Researcher: A glutamine on one strand of the target takes hydrogen bonds from two binder side chains while a third rests against it. The target is a DUF3862 domain-containing protein from Paenibacillus, and the binder is a nanobody, both numbered sequentially rather than by an antibody scheme.

The target sequence is MESPSGNTGSAEKVEITKEKYDKINNGMTYKEIIKIVGGKGETITETGEEGSDLHGIGVMYRGKGEVGASATFIFVGDKLQAKSQFGLQ

The starting nanobody is QVQLQESGGGLVQPGGSLRLSCSASGSVSRIYSMGWYRQALGKQRELVANIDRDGSITYIDSVKGRFTISRDNAKNMVYLQMNSLKPEDTAVYFCNALEIFSPDGSSFELYWGQGTQVTVSS

What surrounds that glutamine?

Modeller: All structures and outcomes here are computed, not measured. The glutamine is Q81, bonded to the binder's Y37 and N96. The binder's CDR3 loop lies across neighbouring strands, covering the target's hydrophobic I74 and V76. Each candidate is compared with the working design, the best so far.

Researcher: Take S33L in CDR1 with F108K in CDR3. S33 grazes the target's Q81, while F108 covers its T45, T47, G56, I57, G58 and I74. Is the pair bad news for binding?

Modeller: Yes, it is predicted to be, so we keep the starting design. No reliable pose emerges. Target glycines leave room for a flat ring, and a charged lysine probably suits that patch poorly, though S33L may contribute.

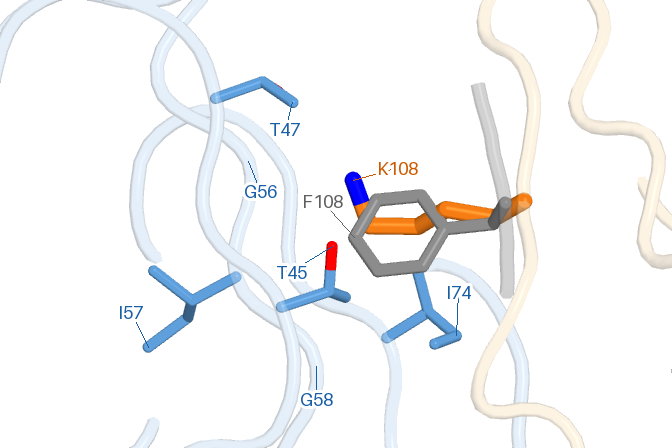
F108K beside target T45, G58 and I74, with the old side chain gray, the new one orange and target residues blue. Each close-up shows one of several predicted models, with close polar atoms joined by dashes; a bond that most other predictions lack is treated as absent in the text.

Researcher: In CDR3, L98 rests on the target's I74 and Q81, and S106 makes a backbone hydrogen bond with its T45. Could L98I with S106A boost affinity?

Modeller: Yes, the prediction improves, and this becomes the working design. I98 adds the target's A82, A106 bonds to its T72 instead, and the binder's P103 gains contacts with target S84 and F86. The loop may sit more snugly, but neither substitution can take sole credit.

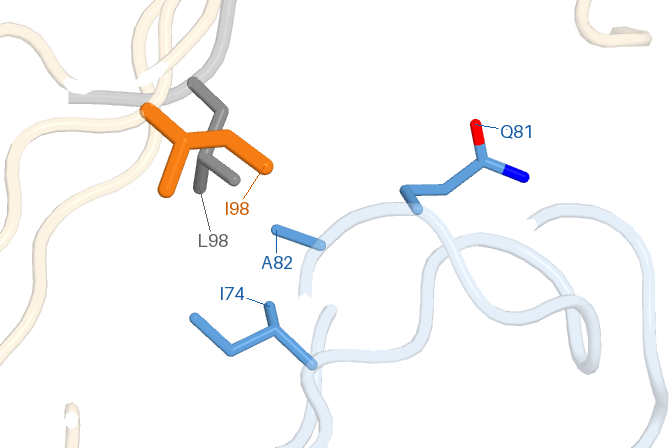
L98I beside target I74, Q81 and A82.

Researcher: P103 now has a backbone hydrogen bond with the target's S84 and leans on its F86. Does a P103R variant hold on as well?

Modeller: No, it is expected to hold less well and is dropped. It has no dependable pose. Proline restricts the backbone, which may help this version of the loop keep its shape.

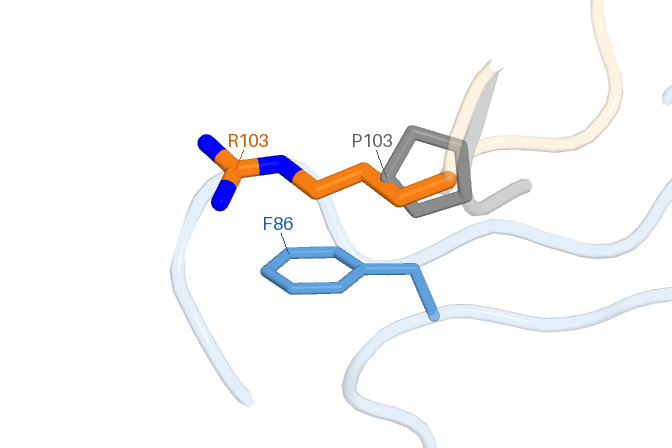
P103R beside target F86.

Researcher: Should P103S with E109T go into affinity maturation? That replaces the same proline and a CDR3 glutamate with no steady target contact.

Modeller: No, the pair seems to undermine predicted binding. The pose is again uncertain. Losing the proline's ring against target F86 could matter, but E109T is not tested separately.

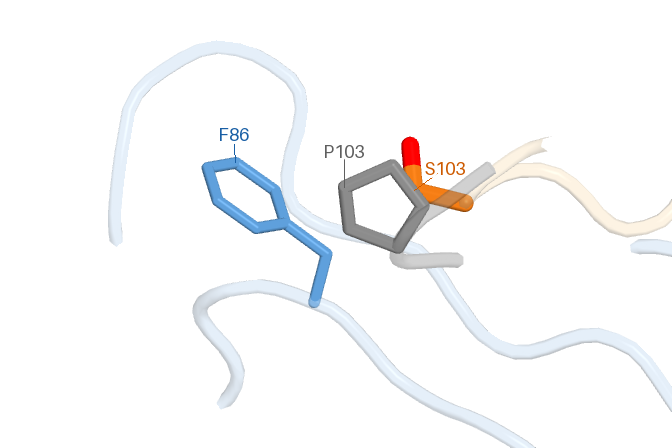
P103S beside target F86.

Researcher: In CDR3, D104 hydrogen-bonds to the target's S70 and T72, and G105 brushes its T72, I74 and S84. Would D104I with G105L hurt?

Modeller: Yes, modelled binding weakens, and the pair is set aside. Both new side chains only skim the target, and P103 loses its contacts with target S84 and F86. Hydrophobic bulk seems a poor exchange for bonds to these hydroxyl-bearing residues.

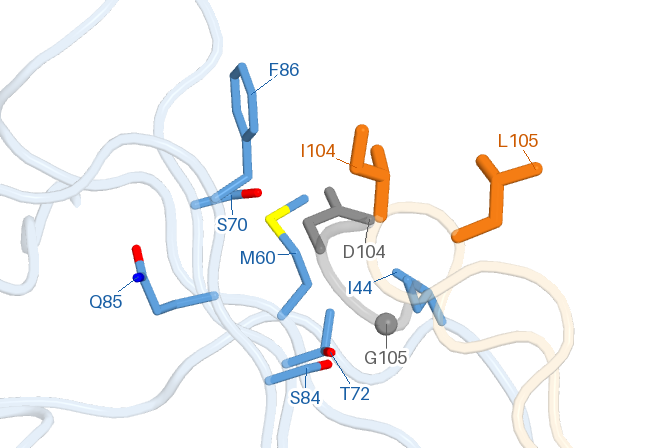
D104I and G105L near target I44, S70 and T72.

Researcher: Could P103L with A106I strengthen binding? P103 meets the target's S84 and F86, and A106 has its backbone bond with target T72.

Modeller: No, predicted binding falls, so nothing changes. With no trustworthy pose, I can only suggest that two bulkier residues disturb the loop's fit.

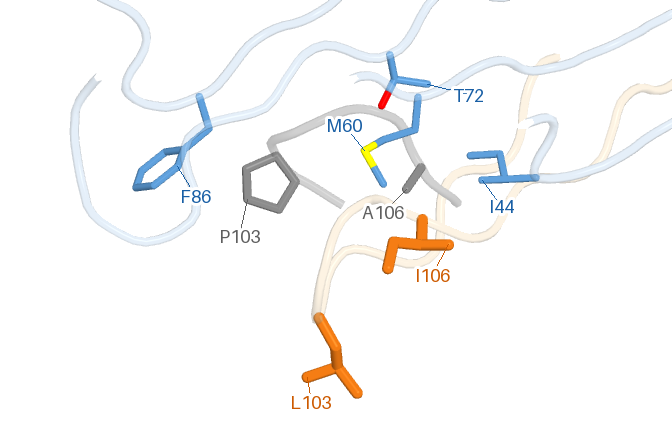
A106I and P103L near target I44, M60, T72 and F86.

Researcher: L110 in CDR3 sits against the target's T47 and V76. Does L110Y hold on as well?

Modeller: Yes, about equally in the prediction, so leucine stays. Tyrosine contacts the target's G56, I74 and V76 and hydrogen-bonds to the backbone of its I57 and F75. Burying a hydroxyl costs it its water partners, which may cancel the gain.

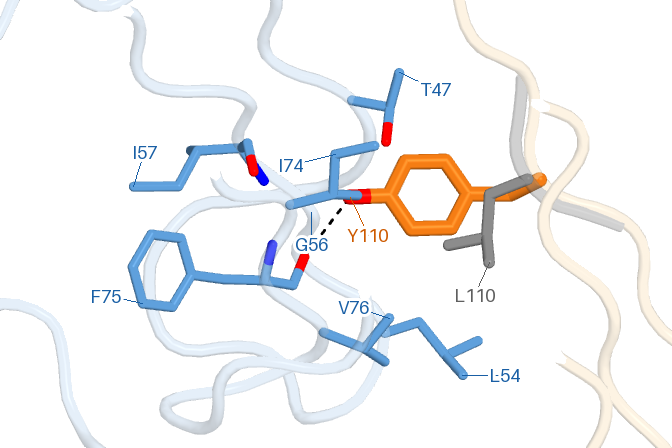
L110Y beside target G56, I57, I74, F75 and V76.

Researcher: R30 in CDR1 has no steady target contact. Should R30D go forward?

Modeller: Yes, computed binding improves, and it joins the working design. Aspartate makes no steady contact either. Elsewhere, I100 gains the target's S84 and L110 loses its T47, but the contacts do not explain the improvement.

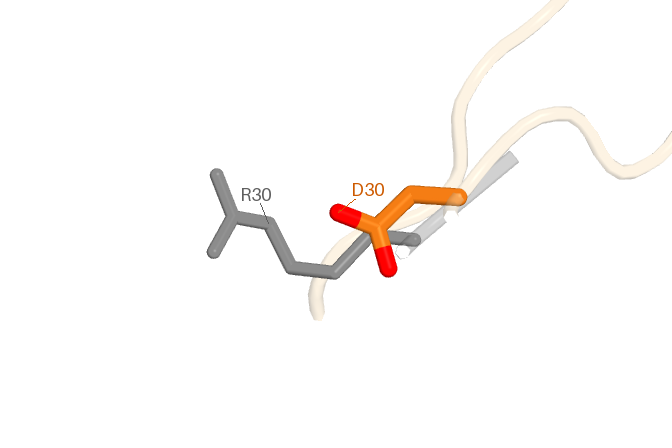
R30D, with no target residue close enough to draw.

Researcher: S33 now hydrogen-bonds to the backbone of target Q81, and S102 in CDR3 grazes target S84. Is S33G with S102H bad news?

Modeller: Yes, predicted binding drops sharply, and we discard it. No convincing pose remains. Glycine might loosen CDR1, or histidine might crowd CDR3.

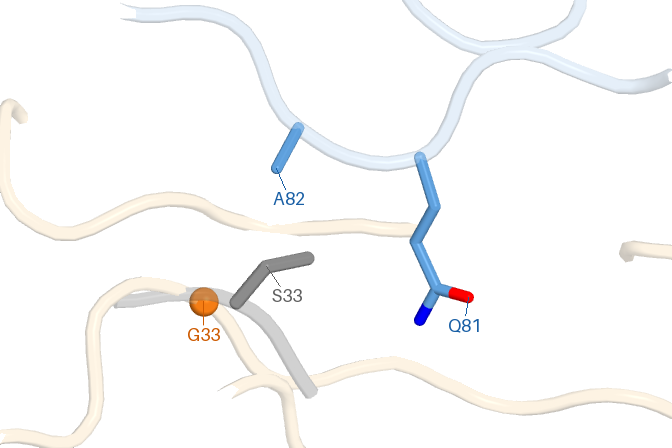
S33G beside target Q81 and A82.

Researcher: Could P103V with F108T raise affinity? The proline still meets the target's S84 and F86, and the phenylalanine covers its T45, G58 and I74.

Modeller: No, binding is expected to be far weaker, so both stay out. The pose is unreliable. Threonine probably cannot cover what the ring does, although the proline substitution confounds that reading.

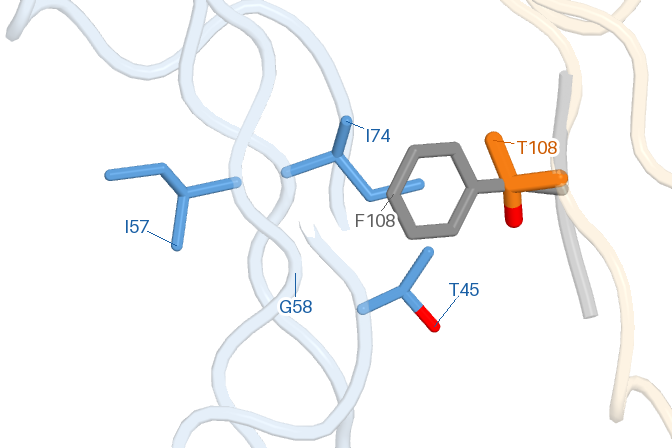
F108T, with the variant laid onto the earlier design's pose, beside target T45, I57, G58 and I74.

Researcher: Does D104L with G105R keep its grip? D104 still bonds to the target's S70 and T72, with G105 lightly touching nearby.

Modeller: No, the modelled grip is much weaker, and we leave it behind. L104 moves to the target's Q85 and F86, while R105 hardly reaches its I44 and T45. The binder's I98 also loses target I74 and A82, suggesting that the disturbance spreads along the loop.

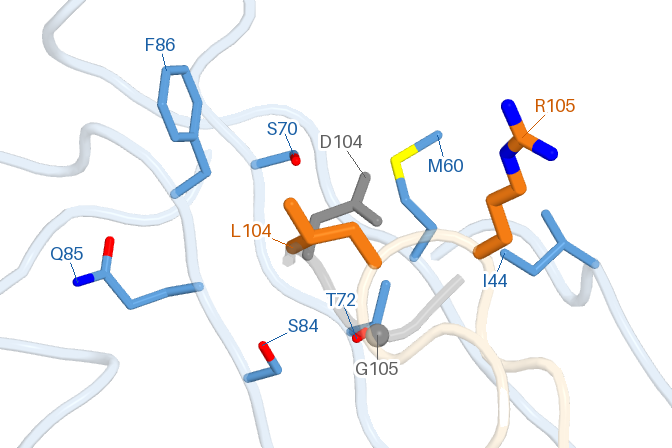
D104L and G105R near target S70, T72, Q85 and F86.

Researcher: In CDR1, Y32 rests on the target's A82, and S33 bonds to the backbone of its Q81. Do Y32E and S33A belong in the maturation round?

Modeller: Yes, predicted binding rises, and both enter the working design. E32 lightly touches the target's A82 and K83, A33 skims its Q81 and A82, and framework L47 gains target K79. Glutamate may suit the nearby lysine, but no salt bridge appears and the substitutions are not separated.

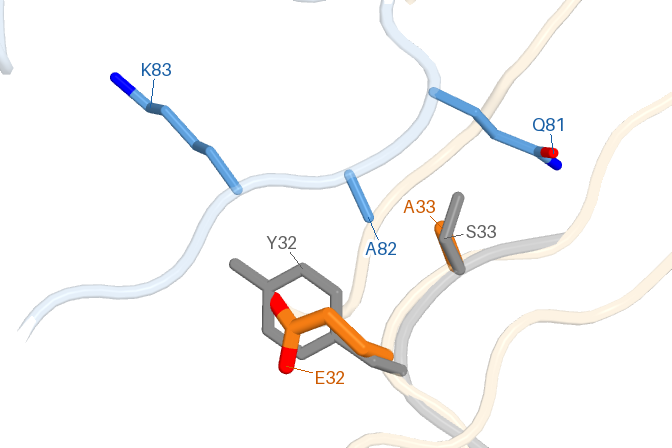
S33A and Y32E beside target Q81, A82 and K83.

Researcher: Would D104S with A106T do harm? D104 holds the target's S70 and T72, while A106 now just brushes its I44 and T72.

Modeller: Yes, the prediction worsens, so we pass. S104 retains only backbone bonds with target S70 and T72, and T106 scarcely touches target I44. Serine may be too short to replace aspartate's side-chain bond.

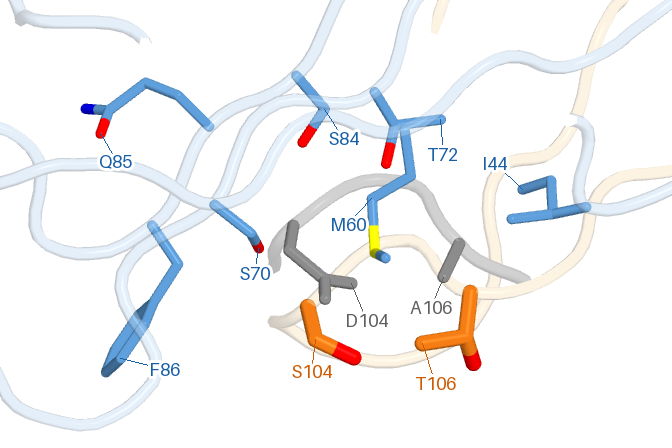
D104S and A106T near target I44, S70 and T72.

Researcher: E32 lies lightly against the target's A82 and K83, and I100 in CDR3 contacts its I74 and S84. Could E32R with I100M tighten binding?

Modeller: No, computed binding is far worse, and the working design stands. M100 keeps the same partners, and R32 grazes target K83 and S84. P103 loses target F86, and D104 loses target S70. Charge repulsion near the lysine is plausible, as is a cost from methionine's flexibility.

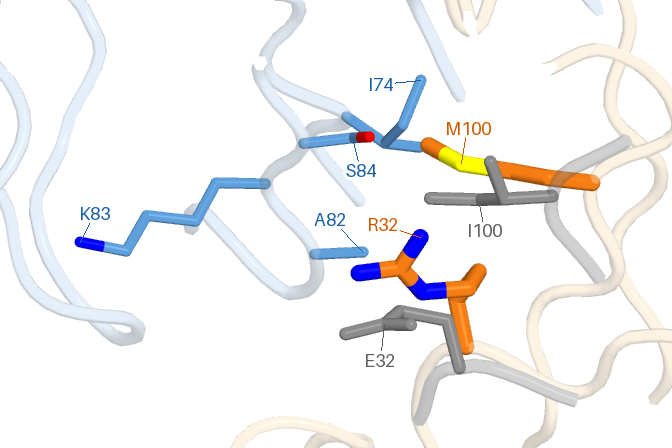
I100M and E32R beside target I74, A82, K83 and S84.

Researcher: N50 in CDR2 hydrogen-bonds to both the backbone and side chain of target Q81. I98 contacts the target's I74, Q81 and A82. Does N50S with I98L hold on as well?

Modeller: No, far less well in the prediction, so it is dropped. L98 keeps all three partners, but S50 hardly reaches target Q81. The lost hydrogen bonds are the likelier cause, though this is not isolated.

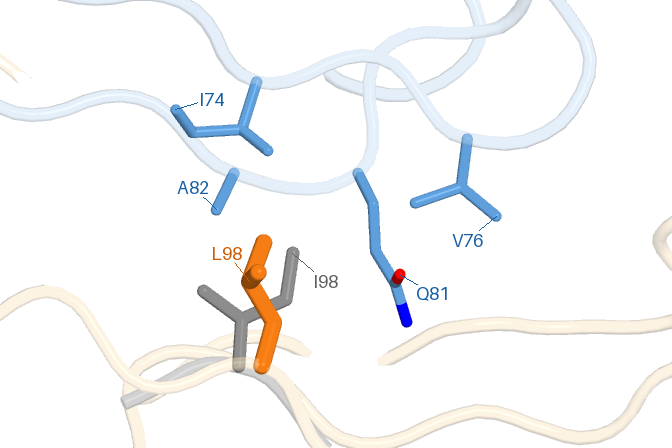
I98L beside target I74, V76, Q81 and A82.

Researcher: Should P103R with G105S go forward? P103 meets the target's S84 and F86, and G105 skims its T72, I74 and S84.

Modeller: Yes, predicted binding improves, making this the working design. R103 lies along the target's A71, T72, Q85 and F86, with a backbone bond to T72. S105 brushes target T43 and T45, and A106 gains target T45 and G58. Since P103R alone fares worse earlier, its value seems to depend on context, either S105 or the intervening CDR1 substitutions.

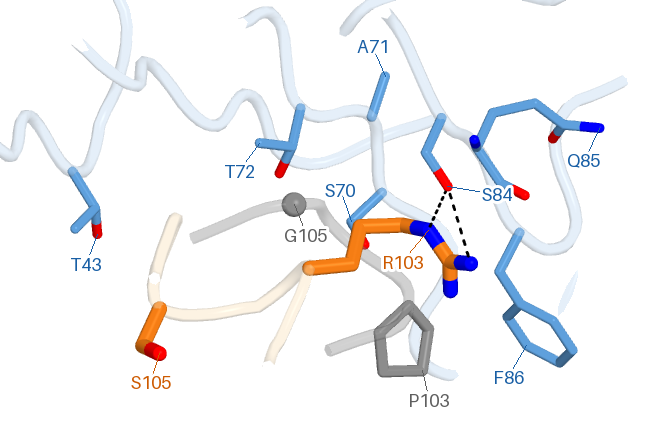
P103R and G105S, with the old binder laid onto the new pose, near target T43, A71, T72, Q85 and F86.

Researcher: D52 in CDR2 grazes the target's N26, and S107 in CDR3 has no steady contact. Is D52E with S107R bad news?

Modeller: No, it is predicted to be about neutral, and we keep the working design. E52 reaches the backbone of target K83, while R107 finds no steady partner. Framework Y37 loses target V76, perhaps offsetting the new bond.

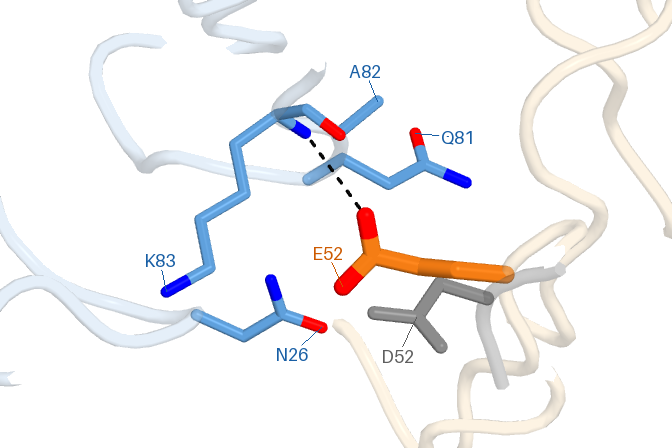
D52E near target N26 and K83.

Researcher: Could R103P with A106T boost affinity? R103 spans the target's A71, T72, Q85 and F86, while A106 bonds to its T45 and rests on its G58 and V59.

Modeller: No, expected binding falls, so neither is adopted. P103 contacts target S84, Q85 and F86, and T106 hydrogen-bonds to target T45 and adds M60. However, D104 loses its bond to target S70, which may outweigh those contacts.

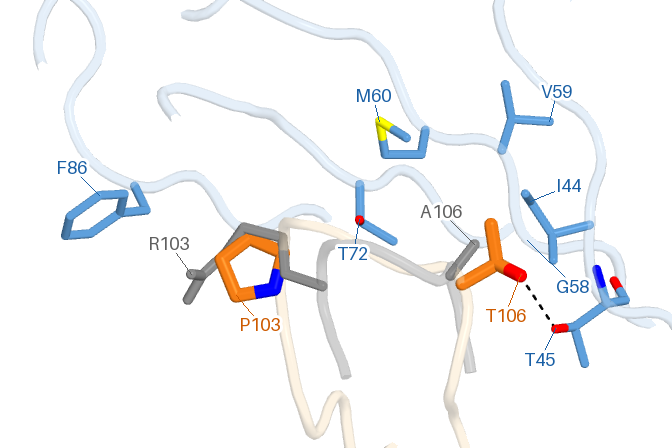
R103P and A106T near target T45, V59, M60, T72 and F86.

Researcher: N50 bonds to the target's Q81, and I100 rests on its I74. Does N50W with I100Q hold on as well?

Modeller: No, the predicted hold is much weaker, and the pair is rejected. Both keep their partners, but A33 and I98 lose target A82. Tryptophan's bulk may displace them, or polar glutamine may suit target I74 poorly.

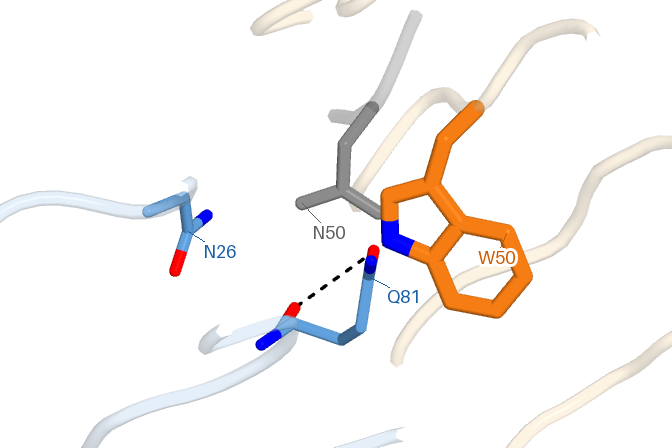
N50W beside target N26 and Q81.

Researcher: Which design comes out best overall?

Modeller: The one carrying R30D, Y32E, S33A, L98I, P103R, G105S and S106A. Its predicted binding is far better than the start's, with a confidently modelled interface.

Its sequence is QVQLQESGGGLVQPGGSLRLSCSASGSVSDIEAMGWYRQALGKQRELVANIDRDGSITYIDSVKGRFTISRDNAKNMVYLQMNSLKPEDTAVYFCNAIEIFSRDSASFELYWGQGTQVTVSS

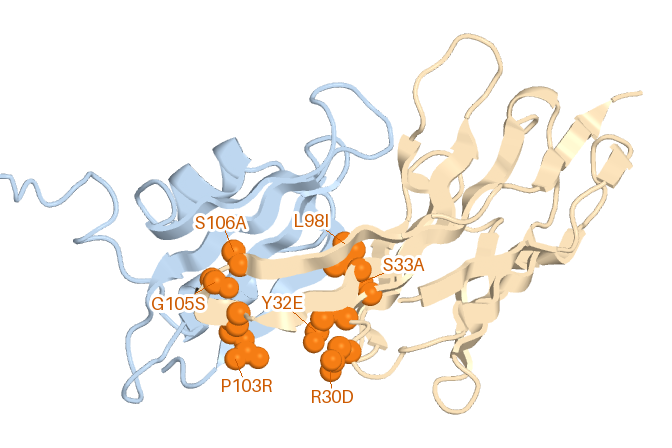
The whole final complex, with the target pale blue, the binder pale orange and side chains that differ from the start as orange spheres.

Researcher: What does this target want from a binder?

Modeller: The predictions favor hydrogen-bonding partners for target Q81, supplied by the binder's Y37, N50 and N96, with a small A33 alongside. They favor hydrophobic cover for target I74 and V76 from I98, I100, L110 and W112, plus the F108 ring over target G56 to G58. At the CDR3 tip, they favor D104 bonding to target S70, small residues at 105 and 106, and R103 along target F86 when accompanied by S105 and the revised CDR1.

They disfavor polar replacements for F108, hydrophobic bulk at 104, resizing N50 and positive charge at 32, though each of those lessons rests on paired substitutions. Extra contacts alone do not assure better predicted binding.